Side-chain requirements for a nanobody against 5-carboxymethyl-2-hydroxymuconate Delta-isomerase

The largely helical site on this Pseudomonas aeruginosa enzyme mixes alanines, glycine and larger hydrophobic residues with glutamates and glutamine. A binder must cover the nonpolar surface without leaving buried polar groups unpaired. Every structure and binding outcome described here was computed, not measured.

Target sequence: MPHLVIEATANLRLETSPGELLEQANAALFASGQFGEADIKSRFVTLEAYRQGTAAVERAYLHACLSILDGRDAATRQALGESLCEVLAGAVAGGGEEGVQVSGGEEGVQV

Starting nanobody: DVQLQASGGGSVQAGGSLRLSCVASQNVSKFKILGWYRQVPGSQRERVALIIGDLILYAGSVEGRFTISRDNAKNSIYLQMNNLKPEDSAVYYCRAASRRSYWGQGTQVTVSS

Numbering runs sequentially along each chain, not by an antibody scheme. Mutated residues always belong to the binder, and the residues they contact to the target. Each variant was made from, and compared with, the working design, the best found up to that point.

The first variant was Ile52Val/Ala97Gln. Ile52 in CDR2 had rested on target Gln24 and Ala28, while Ala97 in CDR3 had no steady contact. The variant was predicted to be a superior binder and became the working design. Val52 covered Ala27 and Ala28, and Gln97 lay against Gly90, hydrogen-bonding to the backbone of Glu86 and Val87. These bonds plausibly helped, although neither mutation was tested alone.

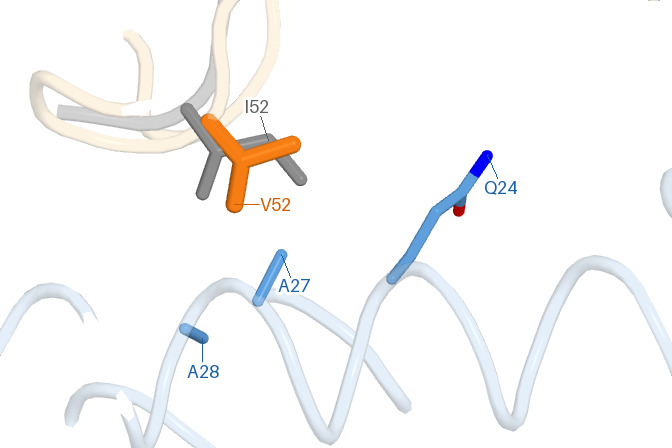
Ile52Val beside target Gln24, Ala27 and Ala28, with the old side chain gray, the new one orange and the target blue. Only one of the repeated predictions is pictured each time, with dashes for its possible hydrogen bonds; the text counts only contacts that most of the models share.

Val52Trp/Leu55Met changed the CDR2 residues covering target Ala27, Ala28 and Phe30. The result was likely a far poorer binder and was discarded. No reliable complex emerged, perhaps because tryptophan was too bulky to fit against the helix.

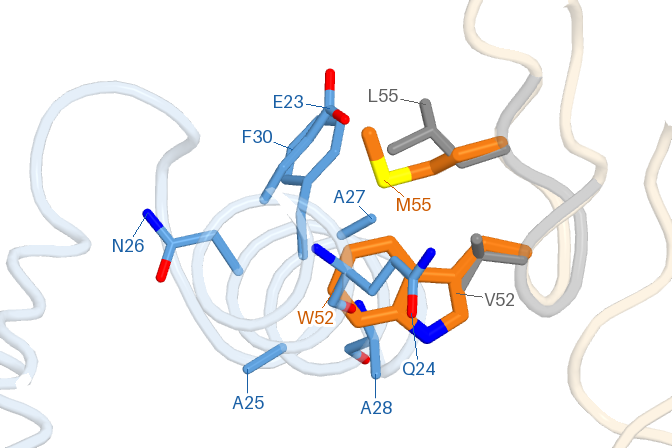
Val52Trp/Leu55Met overlaid on the earlier pose, near target Ala27, Ala28 and Phe30.

Gln97Asn/Ser101Gly altered two CDR3 hydrogen bonders: Gln97 reached the target backbone at Glu86 and Val87, and Ser101 at Gly90. When modeled, the complex was strongly destabilized, and the pair was dropped. Asn97 bonded to Gly90 instead, Gly101 only grazed the target, and binder Arg99 lost its backbone bond to Gly90. The shorter amide may have lacked glutamine's reach.

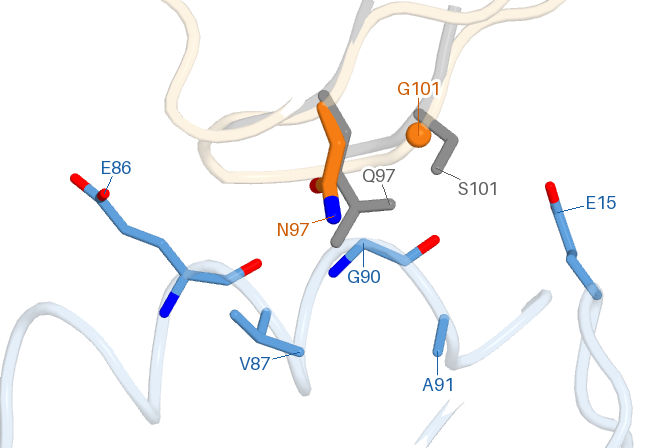
Gln97Asn/Ser101Gly near target Glu15, Glu86, Val87 and Gly90.

In Ile33Tyr/Leu55Ile, the original CDR1 isoleucine touched target Gln24 and Val87, and the leucine Ala27 and Phe30. Against the working design, the variant likely lost heavily on binding and was set aside. Tyr33 added Ala28, Ile55 traded Ala27 for Ala31, and binder Leu50 left Gln24. The larger ring may have displaced neighboring contacts.

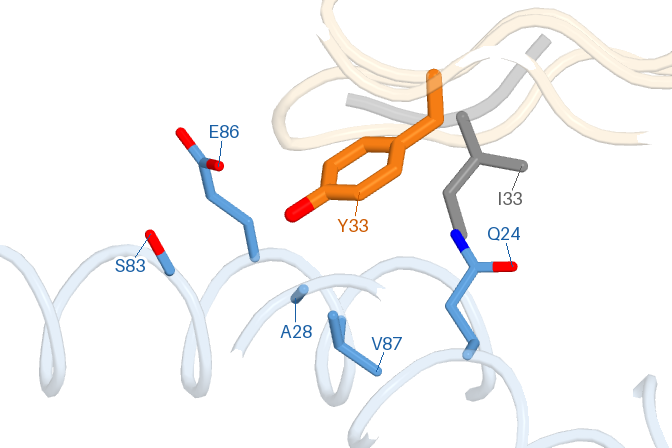
Ile33Tyr with target Gln24, Ala28 and Val87.

Leu57Phe/Ser98Tyr/Arg99Pro came next. Leu57 in CDR2 lay on target Glu23; in CDR3, Ser98 grazed Glu86 and Gly90, while Arg99 contacted Glu86 and Ala89 and bonded backbone to backbone with Gly90. Much weaker binding was expected, and the working design stood. No dependable pose was found. Proline lacks an amide hydrogen and restricts the backbone, which could have disrupted the pairing with Gly90.

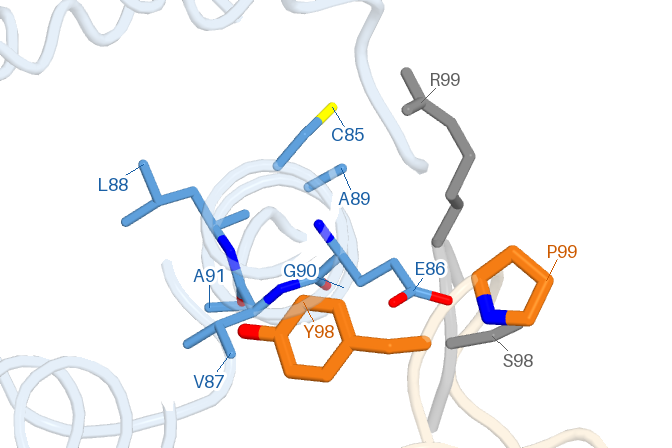
Arg99Pro and Ser98Tyr overlaid on the earlier pose, near target Glu86, Ala89 and Gly90.

Ile33Val/Leu50Tyr/Val52Lys replaced aliphatic residues that together covered target Gln24, Ala27, Ala28 and Val87, with CDR2 Leu50 on Gln24. With these installed, the binder was predicted to be far inferior and was not kept. Its placement was uncertain. A lysine charge facing alanines and a crowding tyrosine were both plausible causes.

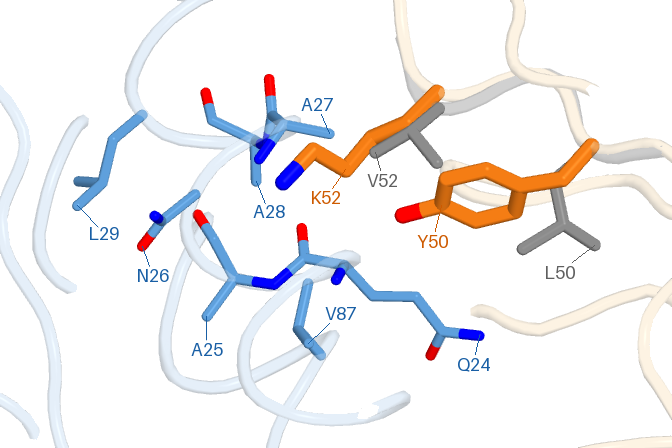
Val52Lys and Leu50Tyr overlaid on the earlier pose, near target Gln24, Ala27 and Ala28.

Lys32His/Ser98Leu exchanged the lightly engaged serine and a CDR1 lysine that hydrogen-bonded to target Ser83 and leaned on Glu86. This was likely a much poorer binder and was rejected. Without a credible pose, the contacts offered no explanation.

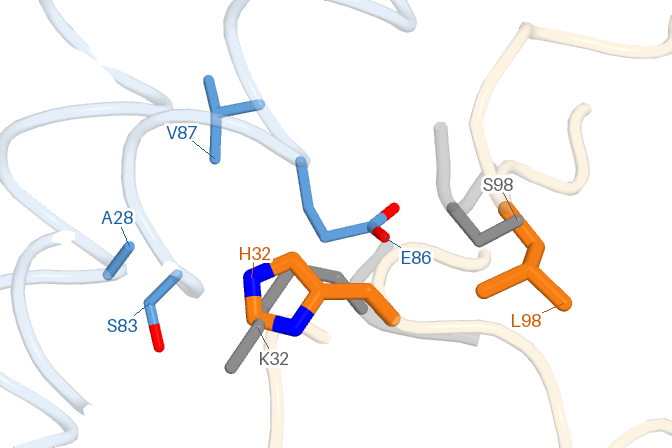
Lys32His/Ser98Leu near target Ser83, Glu86 and Val87.

Ile33Tyr/Ser98Gly revisited the isoleucine on target Gln24 and Val87 and the serine near Glu86. The modeled complex was greatly destabilized, so the working design remained. Tyr33 touched Ala28, Glu86 and Val87 and bonded to the Ser83 backbone, while Gly98 only brushed Glu86. Binder Val52 lost Ala27, again suggesting that tyrosine gained contacts at its neighbors' expense.

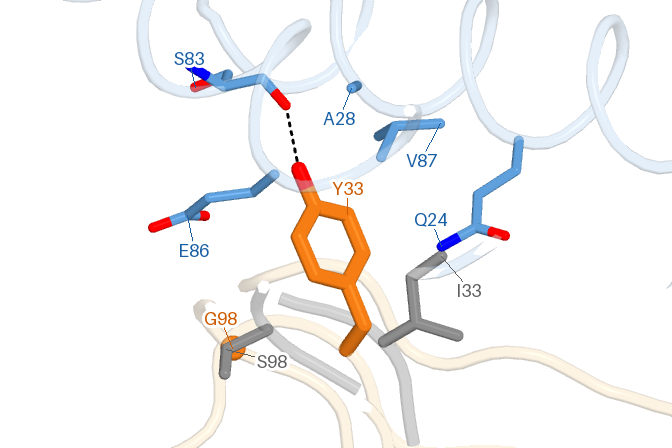
Ile33Tyr/Ser98Gly near target Ala28, Ser83, Glu86 and Val87.

Leu50Arg/Asp54Asn/Ser98Asp changed the leucine on target Gln24, a CDR2 aspartate skimming Ala31, and the serine beside Glu86. It likely lost by a wide margin and was abandoned. No trustworthy pose resulted; Asp98 may have been repelled by Glu86, or arginine may have fitted poorly in leucine's place.

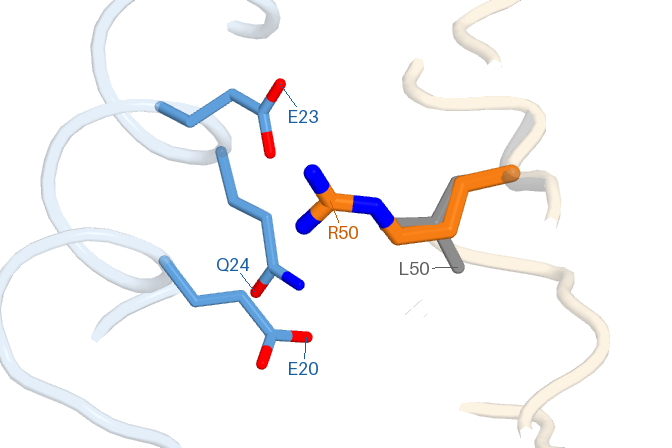
Leu50Arg overlaid on the earlier pose, near target Glu20, Glu23 and Gln24.

In Val52Ser/Ser98Tyr, the valine had covered target Ala27 and Ala28, and the serine had made only glancing contact. There was reason to expect far weaker binding, and neither mutation was retained. The complex could not be placed reliably. Serine would offer the alanines little nonpolar surface, though Tyr98 could equally have been responsible.

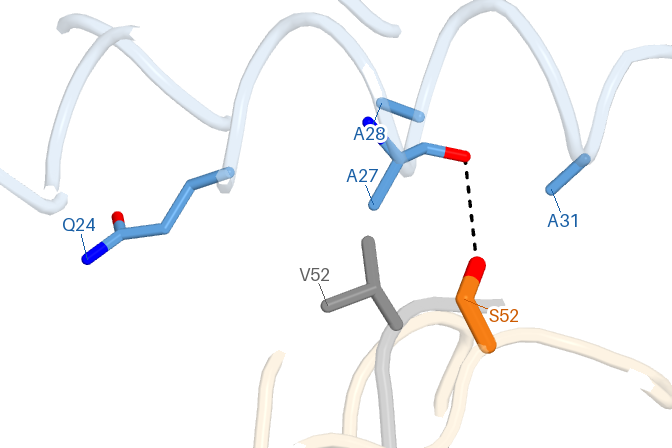
Val52Ser near target Ala27 and Ala28.

Arg95Ser/Ser98Ala paired another change at that marginal serine with removal of a CDR3 arginine salt-bridged to target Glu20. The binder was predicted to be greatly inferior and was discarded. No firm pose emerged, possibly because this acidic edge had lost a countercharge.

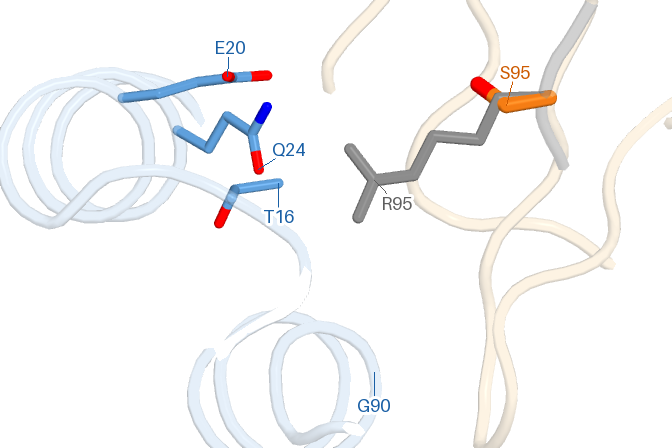
Arg95Ser overlaid on the earlier pose, near target Glu20, Gln24 and Gly90.

Leu50Gly/Arg99Phe replaced the leucine on target Gln24 and the arginine along Glu86, Ala89 and Gly90. It was likely a far poorer binder and went no further. Its binding mode was unresolved, but glycine could have left a gap, and phenylalanine could not complement the charge of Glu86.

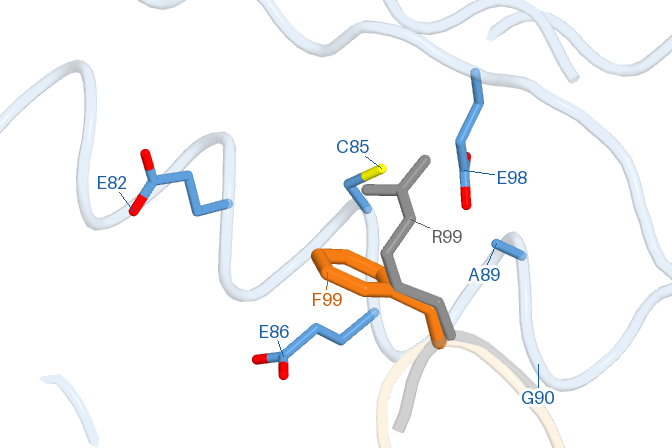
Arg99Phe overlaid on the earlier pose, near target Glu86, Ala89 and Gly90.

Tyr58Leu/Ser101Ala changed a CDR2 tyrosine without steady target contact and the serine bonded to the backbone of Gly90. When modeled, the complex was stabilized, and this became the working design. Leu58 remained uninvolved and Ala101 only brushed Glu15 and Gly90, so the serine's bond appeared dispensable. Binder Leu57 spread onto Gln24 and Ala27, and binder Arg95 switched from Glu20 to Glu15. The mutated residues' own contacts did not explain the gain.

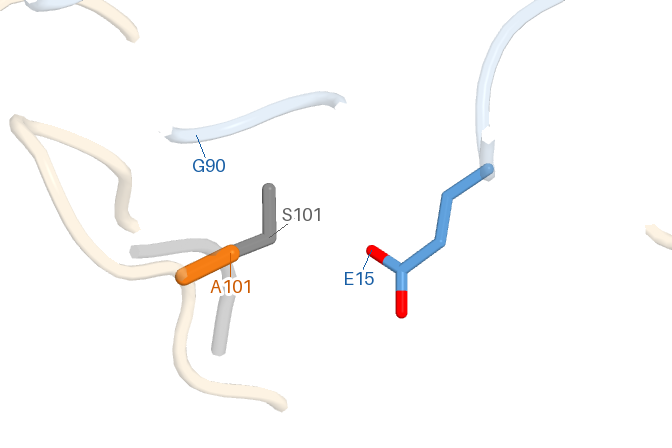
Ser101Ala beside target Glu15 and Gly90.

In Lys32Val/Gly53Leu/Leu55Val, the lysine had engaged target Ser83 and Glu86, the CDR2 glycine had skimmed Ala31, and the leucine covered Ala27, Phe30 and Ala31. The variant likely won on binding and was adopted as the working design. Val32 gave up the Ser83 bond but rested on Glu86 and Val87, Leu53 covered Ala28 and Ala31, and Val55 kept leucine's partners. Broader nonpolar coverage probably helped, though no single mutation could be credited.

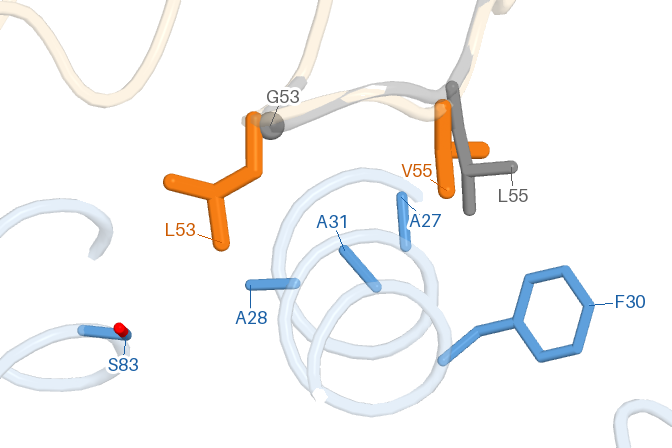
Leu55Val and Gly53Leu near target Ala27, Ala28, Phe30 and Ala31.

Val32Ala/Leu50Gly/Val55Ala shortened the side chains lying, respectively, on target Glu86 and Val87, on Gln24, and on Ala27, Phe30 and Ala31. Much weaker binding was expected, and the variant was dropped. Ala32 kept only Glu86, Ala55 only Ala27, and Gly50 nothing steady. New contacts from binder framework residues Tyr37 and Arg47 to Glu20 apparently did not offset the lost packing.

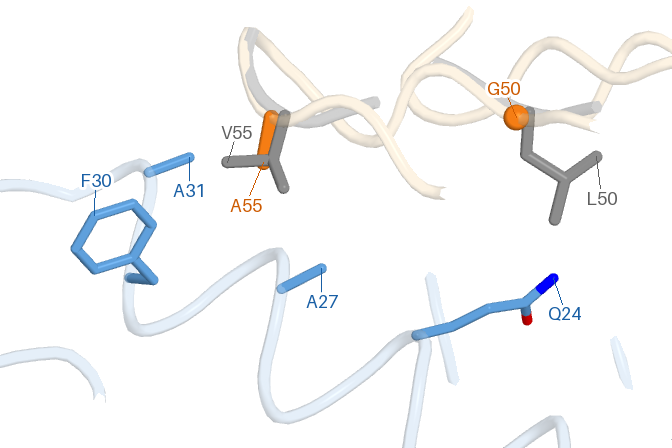
Val55Ala and Leu50Gly near target Gln24, Ala27, Phe30 and Ala31.

Val32His/Gln97Tyr/Arg99Phe put rings in place of the valine on target Glu86 and Val87, the glutamine bonded to their backbone, and the arginine along Glu86, Ala89 and Gly90. The binder was predicted to be far inferior and was not kept. His32 lost Val87, Tyr97 shifted to Ala89 and Gly90, and Phe99 retained only a backbone hydrogen bond to Glu86. The rings probably disturbed the earlier hydrogen-bond arrangement.

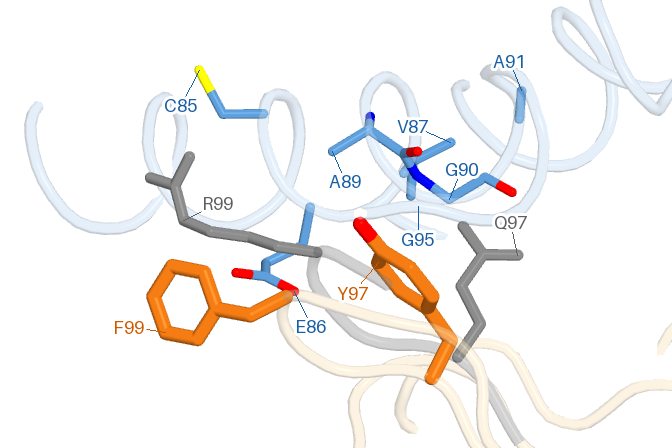
Gln97Tyr and Arg99Phe near target Glu86, Val87, Ala89 and Gly90.

The best design overall carried Lys32Val/Ile52Val/Gly53Leu/Leu55Val/Tyr58Leu/Ala97Gln/Ser101Ala. It was predicted to bind far better than the starting nanobody, with a confidently modeled interface.

Final sequence: DVQLQASGGGSVQAGGSLRLSCVASQNVSKFVILGWYRQVPGSQRERVALIVLDVILLAGSVEGRFTISRDNAKNSIYLQMNNLKPEDSAVYYCRAQSRRAYWGQGTQVTVSS

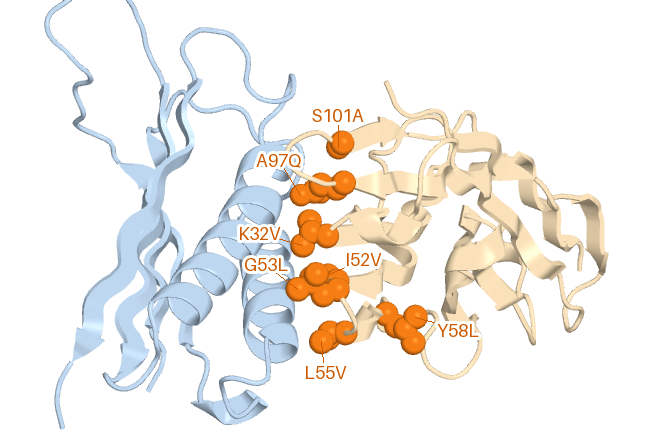
The final complex, with the target pale blue, the binder pale orange and side chains that differ from the start as orange spheres.

For this target, the predictions favored medium-sized aliphatic side chains across the helices: binder Leu50, Val52, Leu53, Val55 and Leu57 over the target stretch from Glu23 to Ala31, and binder Val32 and Ile33 on target Val87. They also favored binder Gln97 and Arg99 hydrogen-bonding to the target backbone at Glu86, Val87 and Gly90, with binder Arg47 and Arg95 countering target Glu23 and Glu15. They disfavored variants that added aromatic bulk at these positions, put charged or polar groups at binder position 52, or trimmed the packing residues to alanine or glycine. Every variant replacing binder Ser98 also fared badly, despite its slight contact. Because mutations always came in groups, each single-position preference remains an inference.